# Side-chain changes in a minibinder against cyclic pyranopterin monophosphate synthase

A lysine projected from a helix of the target, cyclic pyranopterin monophosphate synthase, beside the exposed edge of a β-strand. An 85-residue minibinder was modelled across this helix and strand, with its own fifth strand paired along the edge. Everything said here about binding derives from computed structures, and neither the structures nor the outcomes were measured.

Target sequence: MSHSLTHLDHHGHAHMVDVSDKSPSKRTATARGVLTMKPETLSKILAGGLAKGDVLATARIAGIQAAKKTSDLIPLCHPLMLTKISVDITQLNECQLEVLCTCALSGKTGVEMEALTGVSVAALTLYDMCKAVDKGIVIENVQLLQKTGGKSGDWSAKNEPN

Starting binder sequence: SAREAFFEKGKELAEKYGATHRYDEKGTLVVKSKNMKIEIANDGIMALVLVFENGRDDMAENYNYQDDDALEWLSEIFEAVFANQ

A model of the two together, with the target as the first chain:
Amino acid sequence: MSHSLTHLDHHGHAHMVDVSDKSPSKRTATARGVLTMKPETLSKILAGGLAKGDVLATARIAGIQAAKKTSDLIPLCHPLMLTKISVDITQLNECQLEVLCTCALSGKTGVEMEALTGVSVAALTLYDMCKAVDKGIVIENVQLLQKTGGKSGDWSAKNEPN
Amino acid sequence: SAREAFFEKGKELAEKYGATHRYDEKGTLVVKSKNMKIEIANDGIMALVLVFENGRDDMAENYNYQDDDALEWLSEIFEAVFANQ
């Protein structure tokens, strides 16, 4: 049989134009990181009282800029024309912040490295701005959380690493 | 241009939700109502959109002006920020 009837042929599949070749393919990736710190440090961050200005605002911007510069840092990554970059920093509990970076583009190239770079640099920026108060901040669990689009379809992490 | 359309949309949305708007000295569109502020800055081919609640950073996103969804994305941010004030 020259084609799989169950995968290719809803009566139009053998005649289908490959939609991914003719329409924009949206690719997204979200990466996650966690910062663990003293509860007092986290309270101070959330109160917005640090002398260097808003720590969270600075970290979000740093992550966004780093995602755009991923090809400058990761040798095998090529420059990409990203359509969206977001960095979200939220409290998980009294001693942890979660950092998420979501990147998107229209095209065939995945954006997992851009999302991971955004998280990593946002986390490093948080550390740098808070190290005078808490040198013991731990950046942990930097991982790809999910991706959407592309030939292999969606993917999601099921568990945190040990 | 796509950039000009994006900034004009920001002003239209500010007016729709009864927020004040002005350009600062760097050309950033500053939108305010009550305890919420949106800043829209040019960042090359992308807009940098910052949201502040009670003077504190809440969100930062960067979005390409030429993406077909850019204006709808901006509308969604304004609705999330201002619709329930």
């Amino acid at each position: 049989m020259s084609h799989s009837l169950t995968h290719l042929d809803h009566h139009g599949h053998a005649h289908m134009v490959d939609v991914s070749d003719k329409s924009p393919s949206k690719r997204t990736a979200t990466a996650r990181g966690v910062l663990t710190m003293k509860p007092e440090t986290l309270s101070k961050i959330l109160a917005g009282g640090l002398a260097k200005g808003d720590v969270l605002a600075t970290a979000r911007i740093a992550g966004i800029q780093a995602a755009k510069k991923t090809s400058d840092l990761i040798p095998l990554c090529h420059p990409l024309m990203l359509t969206k970059i977001s960095v979200d920093i939220t409290q998980l509990n009294e001693c942890q912040l979660e950092v998420l970076c979501t990147c998107a583009l229209s095209g065939k190239t995945g954006v997992e490295m851009e999302a991971l770079t955004g998280v990593s640099v946002a986390a490093l920026t948080l550390y740098d701005m808070c190290k005078a108060v808490d040198k013991g901040i731990v950046i942990e669990n930097v991982q790809l959380l999910q991706k959407t689009g592309g030939k292999s379809g969606d993917w999601s992490a099921k568990n945190e690493p040990n | 241009s796509a950039r000009e359309a994006f900034f004009e949309k920001g002003k239209e949305l500010a007016e729709k939700y009864g927020a004040t708007h002005r350009y600062d000295e760097k050309g950033t569109l500053v939108v305010k109502s009550k305890n919420m502020k949106i800043e829209i800055a040019n960042d090359g081919i992308m807009a940098l959109v910052l949201v502040f609640e009670n003077g504190r950073d809440d969100m930062a996103e960067n979005y390409n002006y030429q993406d077909d969804d850019a204006l709808e994305w901006l509308s969604e941010i304004f609705e999330a920020v201002f619709a329930n004030q």

In the starting complex that lysine, target K68, met binder D43 and N62. Binder residues 56 to 64 ran from target L46, past target R60, to the target strand spanning T83 to V87. Each design was made from the running best and compared with it, and its mutations were carried forward only where stated.

## The paired strand and its flanks

N62->A gave a far better predicted binder than the start. Binder N62 had rested against target I64 and hydrogen-bonded to target K68, while its backbone paired with target I85. Alanine kept only the backbone pairing. The binder shifted, and its N64 gained a hydrogen bond to the backbone of target L82. A smaller side chain may have let the paired strands settle more comfortably beside the helix. This design became the running best.

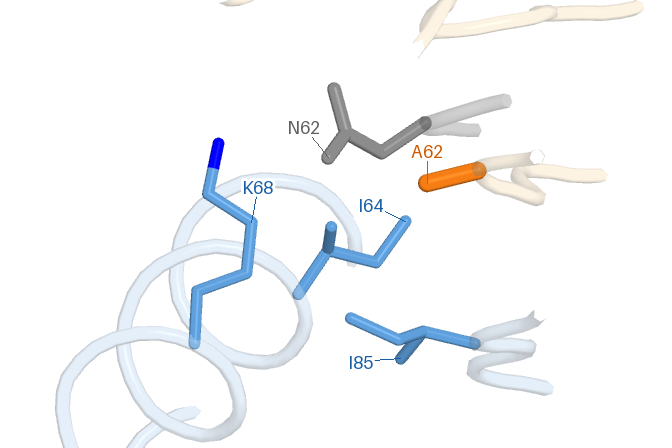
N62->A is shown with target I64, K68 and I85, with the old side chain in gray, the new one in orange and target residues in blue. These views use one predicted model apiece and draw its polar contacts as dashes; the text goes by what most predictions agree on, which may be fewer bonds.

With D58->V/D67->A, the design was a far better predicted binder. Binder D58 had made a backbone hydrogen bond to target R60, which valine only grazed, and loop position 67 lay against target T83 before and after. As the binder repositioned, its D57 traded packing against target R60 for a backbone hydrogen bond, and its D69 gained a salt bridge to target K26. Valine's preference for strands or the removal of negative charge could have helped, but neither mutation was tested alone. Both were carried forward.

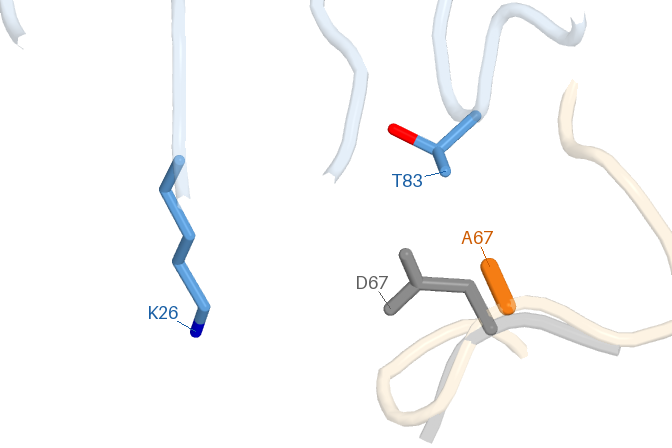
D67->A is shown with target K26 and T83.

W73->T, in the binder's second helix, produced a poorer predicted binder. The tryptophan had covered target T83 and K84, whereas threonine made no lasting contact. The large ring probably spanned a gap between this helix and the target strand that a short side chain could not.

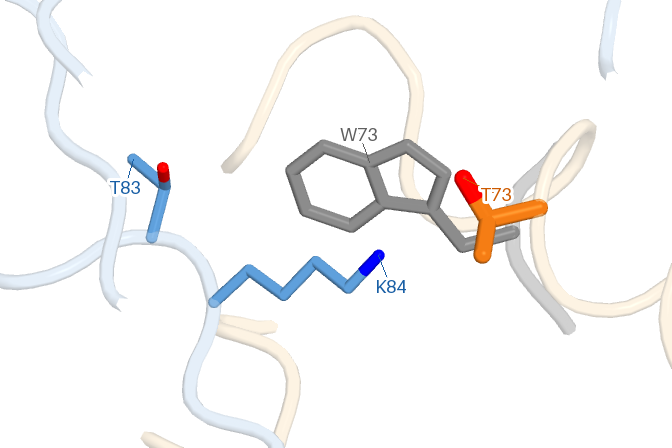
W73->T appears beside target T83 and K84.

The design carrying L48->A, in the fourth strand, was a poorer predicted binder. Leucine had only brushed target I61 and I64, and alanine lost that contact, although binder V58 gained a backbone hydrogen bond to target R60. Even light cover of this hydrophobic helix face may have been useful, or the leucine may have supported the binder's own fold.

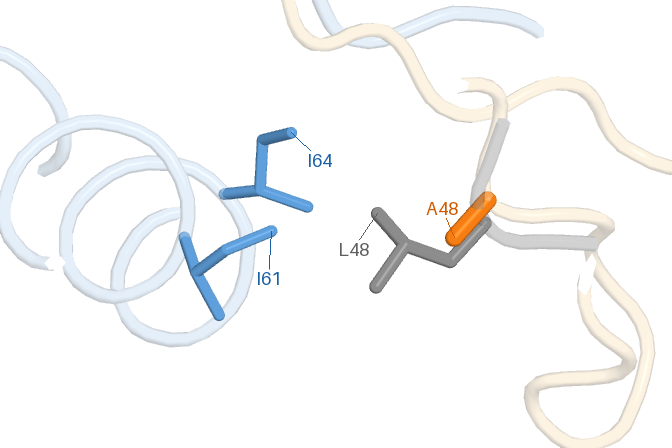
L48->A is drawn with target I61 and I64.

## Along the target helices

D43->N, in the binder's third strand, made the design a poorer predicted binder. Aspartate had formed a hydrogen bond with target Q65 and a salt bridge with target K68. Asparagine hydrogen-bonded to the lysine through both backbone and side chain but no longer reached the glutamine. Because aspartate and asparagine are nearly the same size, the comparison suggested that the charged carboxylate mattered.

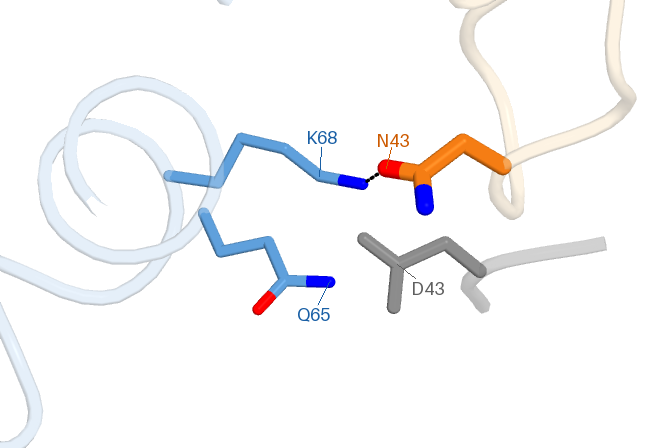
D43->N is shown with target Q65 and K68.

A poorer predicted binder came from D43->P/M59->Q. Proline held neither target Q65 nor K68, while binder position 59 stayed at the fringe of target R60. Binder M46 came to lie against target K84, and binder E61 lost its salt bridge to that lysine. Loss of the aspartate's polar contacts was the likelier cause, though the mutations were not separated.

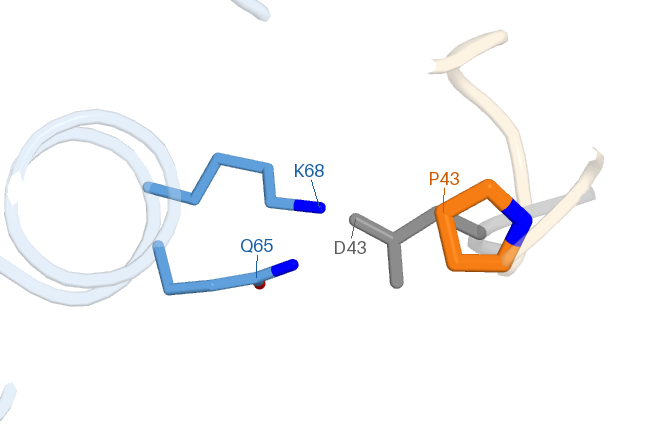
D43->P is drawn beside target Q65 and K68.

V58->I left the design a comparable predicted binder, and valine was retained. Both side chains only skimmed target R60, so one β-branched residue apparently served as well as the other. The salt bridge between binder E61 and target K84 disappeared here too, which suggested that it could be lost at little cost.

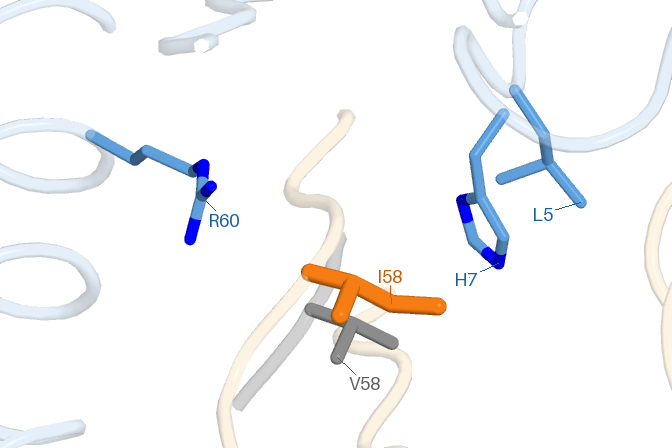
V58->I appears with target L5, H7 and R60.

The D43->L design was a far poorer predicted binder. Leucine lay against target K68 and made a backbone hydrogen bond to it, but the salt bridge and the hydrogen bond to target Q65 were gone. Binder M46 again met target K84. Placing hydrocarbon beside a charged amine and an amide probably left those groups poorly satisfied, which would explain why leucine cost more than asparagine.

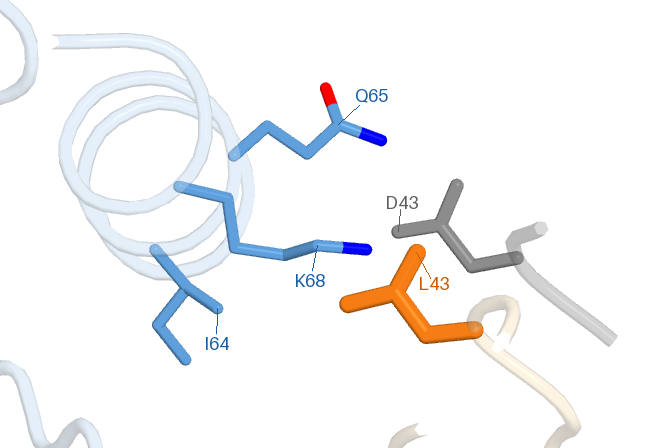
D43->L is shown with target I64, Q65 and K68.

V51->M/R56->N yielded a poorer predicted binder. Binder position 51 had no persistent target contact with either side chain. Binder R56 had hydrogen-bonded to the backbone of target L46, which the shorter asparagine did not reach. Binder D57 gained a hydrogen bond to the backbone of target A57, and binder E61 lost its bridge to target K84. The missing arginine contact was a plausible cause, but an effect of methionine within the binder could not be excluded.

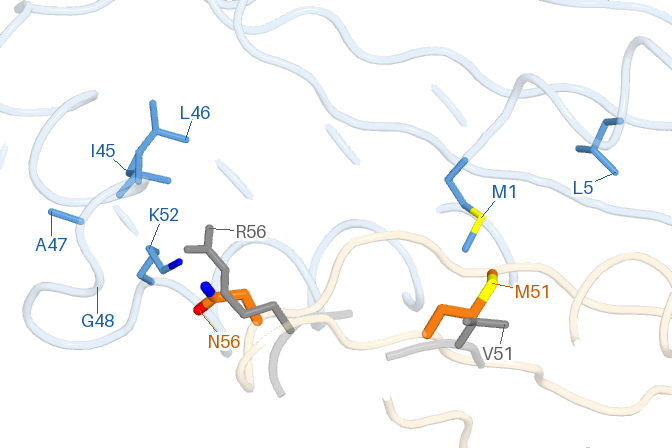
V51->M/R56->N is drawn with target residues including I45, L46, A47 and G48.

After E53->K, the design was neither a better nor a poorer predicted binder, and the mutation was not kept. Neither side chain at this fourth-strand position engaged the target steadily, which probably explained why reversing the charge mattered so little.

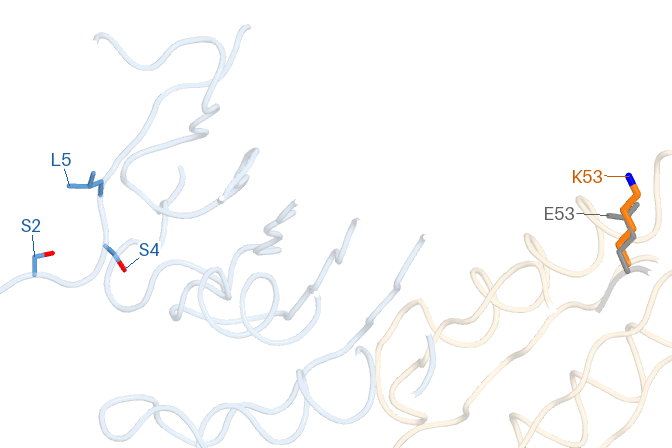
E53->K appears with target S2, S4 and L5.

## The face of the target sheet

E61->Y resulted in a poorer predicted binder. Glutamate had bridged to target K84 while lying against target S86, and tyrosine kept only the latter contact. Binder W73 left target T83 and K84, and binder D69 lost its bridge to target K26. Binder M59 reached target D88, and binder D57 bonded to the backbone of target A57 but also approached the like charge of target D54. These wider changes may have mattered more than the glutamate's own salt bridge.

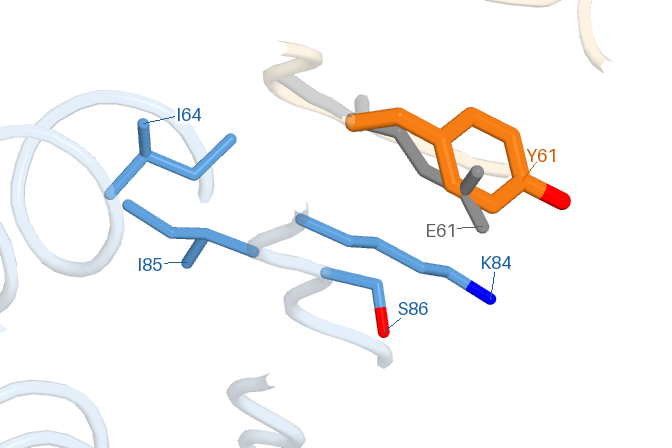
E61->Y is shown with target I64, K84, I85 and S86.

With Y63->S, the design was a poorer predicted binder. Tyrosine had rested on target K84. Serine still touched that lysine and added hydrogen bonds to it and to the backbone of target T83. However, binder D69 switched from target K26 to K84, binder E61 lost its salt bridge, and binder N64 released the backbone of target L82. The new hydrogen bonds apparently did not compensate for the missing ring and the rearranged neighbours.

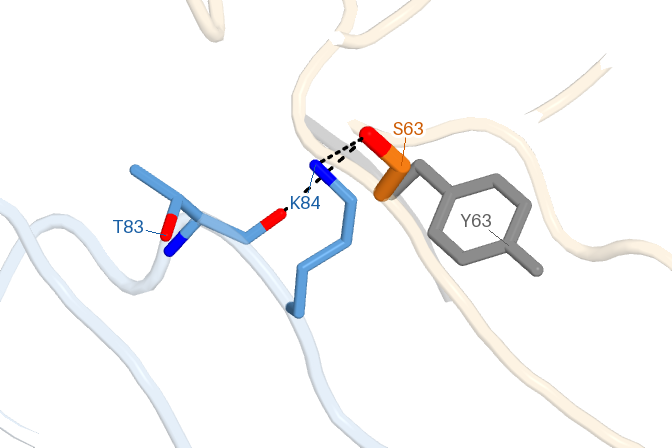
Y63->S is drawn with target T83 and K84.

D69->E, in the binder's second helix, gave an essentially equivalent predicted binder. Both acids formed a salt bridge with target K26, whose flexible side chain presumably accommodated the extra methylene. The running best kept aspartate.

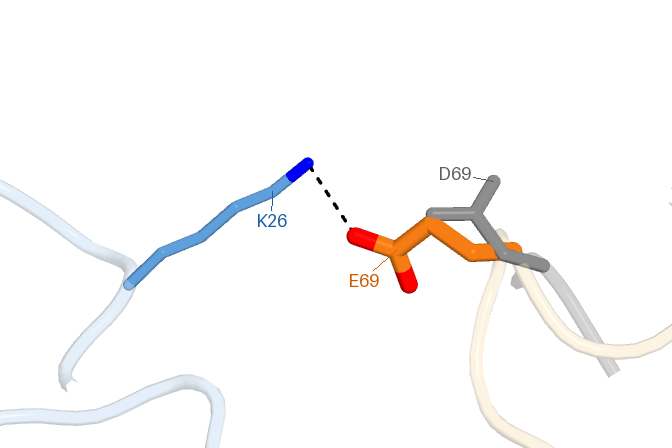
D69->E appears beside target K26.

## Polar contacts across helix and sheet

The D43->Y/E76->Y design was a far poorer predicted binder. Binder Y43 lay over target Q65 and K68 and made a backbone hydrogen bond to the lysine, but the carboxylate's interactions were lost. Binder Y76 reached target L5, where glutamate had made no regular contact. The binder moved, and its W73 came off target T83. The result resembled that of leucine at position 43, suggesting a penalty for hydrophobic bulk there, although the second tyrosine may have contributed.

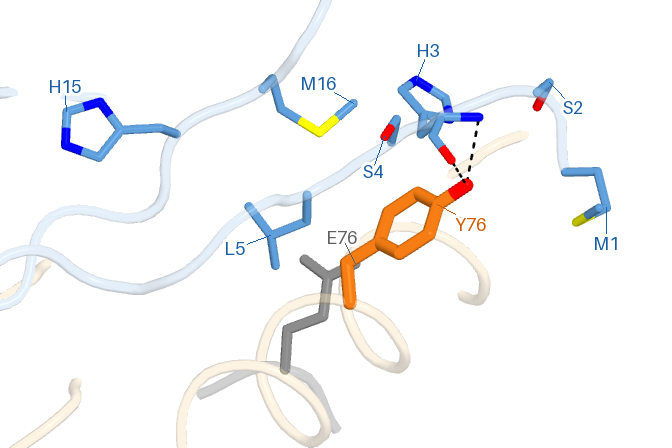
E76->Y is shown with target residues including L5, H15 and M16.

D57->Q made the design a better predicted binder. Aspartate had sat against target A57 and engaged target R60 through a backbone hydrogen bond and a salt bridge. Glutamine preserved the packing and the backbone bond, and replaced the bridge with a neutral hydrogen bond. Target D54 lay nearby, so an amide may have satisfied the arginine without repelling that acid. In this design binder R56 also formed a salt bridge with target D54. The mutation joined the running best.

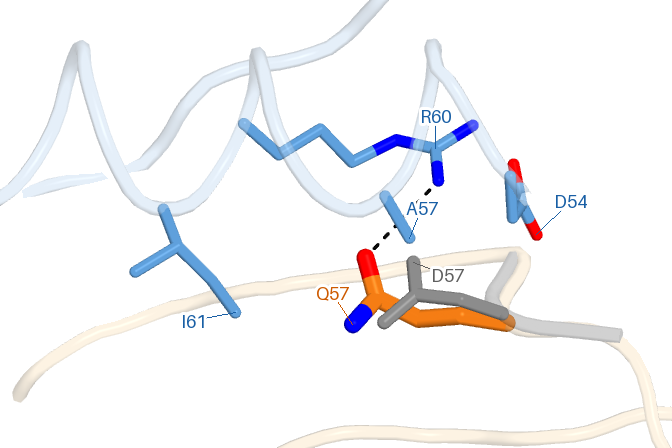
D57->Q is drawn with target D54, A57, R60 and I61.

R56->E/E61->H produced a poorer predicted binder than the new running best. Binder R56 had bonded to the backbone of target I45 and L46 and paired with target D54. Glutamate, which cannot donate to backbone carbonyls and would repel an acid, made none of these contacts. Binder H61 stayed on target S86 without bridging to target K84. Binder W73 lost its hold on target T83 and K84, while binder M46 gained contact with that lysine. Either mutation could have accounted for the decline.

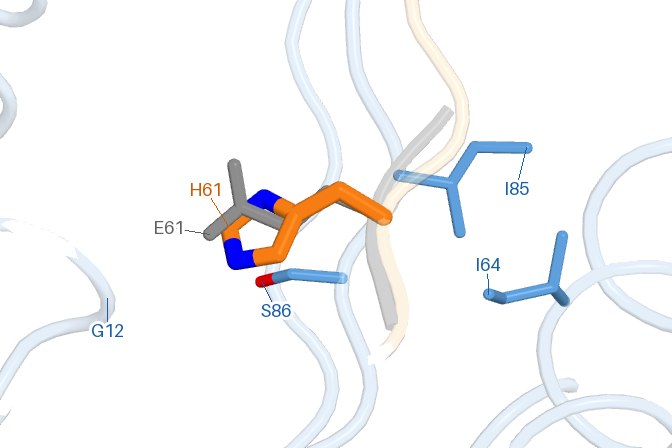
E61->H is shown with target I64, I85 and S86, with the old binder laid onto the new pose.

For D43->S/E61->R, the outcome was a poorer predicted binder. Serine hydrogen-bonded to target Q65 and K68 but offered no charge. Arginine remained on target S86 and formed a salt bridge with target D88 in place of the one to target K84. Binder M46 and A62 gained packing against target K84 and I85, respectively, while binder D69 parted from target K26 and binder W73 from target T83. The result fitted a preference for acids at both positions without isolating either.

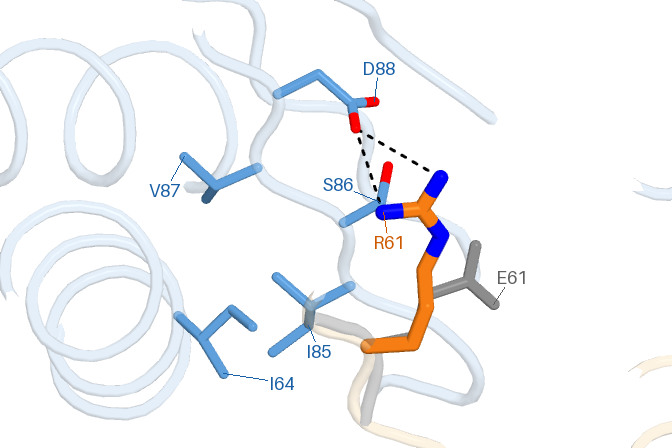
E61->R appears with target S86, V87 and D88, with the old binder superposed on the new pose.

Y63->H gave a poorer predicted binder. Like tyrosine, histidine lay against target K84, and it added a hydrogen bond to the backbone of target T83. Binder R56 and E61 gained packing against target D54 and K84, respectively, but binder D69 lost target K26 and binder W73 lost target T83 and K84. As with serine, a new local bond came with losses nearby, suggesting that tyrosine helped organize this patch.

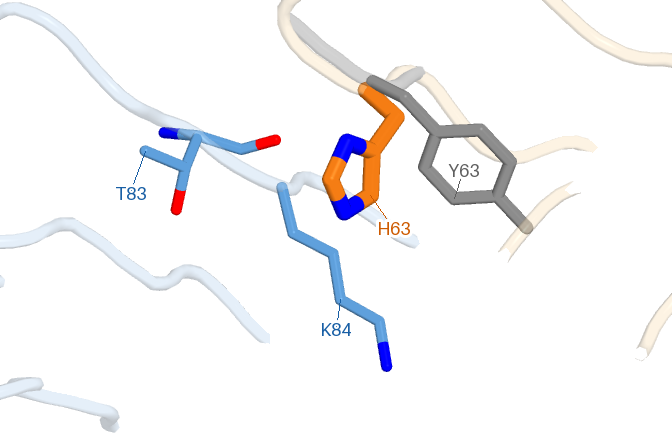
Y63->H is drawn with target T83 and K84.

## The interface as a whole

The best design overall carried D57->Q/D58->V/N62->A/D67->A. It was a far better predicted binder than the start, and its interface was modelled with confidence.

Final binder sequence: SAREAFFEKGKELAEKYGATHRYDEKGTLVVKSKNMKIEIANDGIMALVLVFENGRQVMAEAYNYQADDALEWLSEIFEAVFANQ

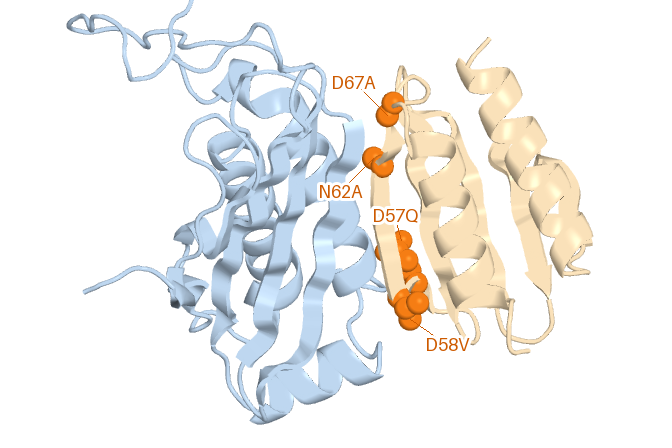
The whole final complex is shown with the target in pale blue, the binder in pale orange and side chains that differ from the start as orange spheres.

The predictions favored a binder strand paired with target I85 and T83 through the backbone of positions 62 and 64, with a small alanine at 62. Along the target helices, they favored aspartate at binder position 43 for target Q65 and K68, arginine at 56 for target D54 and the backbone of target I45 and L46, and neutral glutamine at 57 for target R60. Binder L48 supplied hydrophobic cover for target I64. Over the sheet, the preferred arrangement had binder Y63 and W73 against target K84, glutamate at 61 beside them, and either acid at 69 facing target K26. Binder V58 and A67 were favored as a pair, with isoleucine tolerated at 58.

The predictions weighed most heavily against designs with a bulky hydrophobic residue at binder position 43. They also disfavored smaller side chains at binder positions 48, 63 and 73, and every design that replaced binder R56 or E61. Extra hydrogen bonds brought no predicted advantage when they came at the expense of the charge at position 43 or the tyrosine at position 63.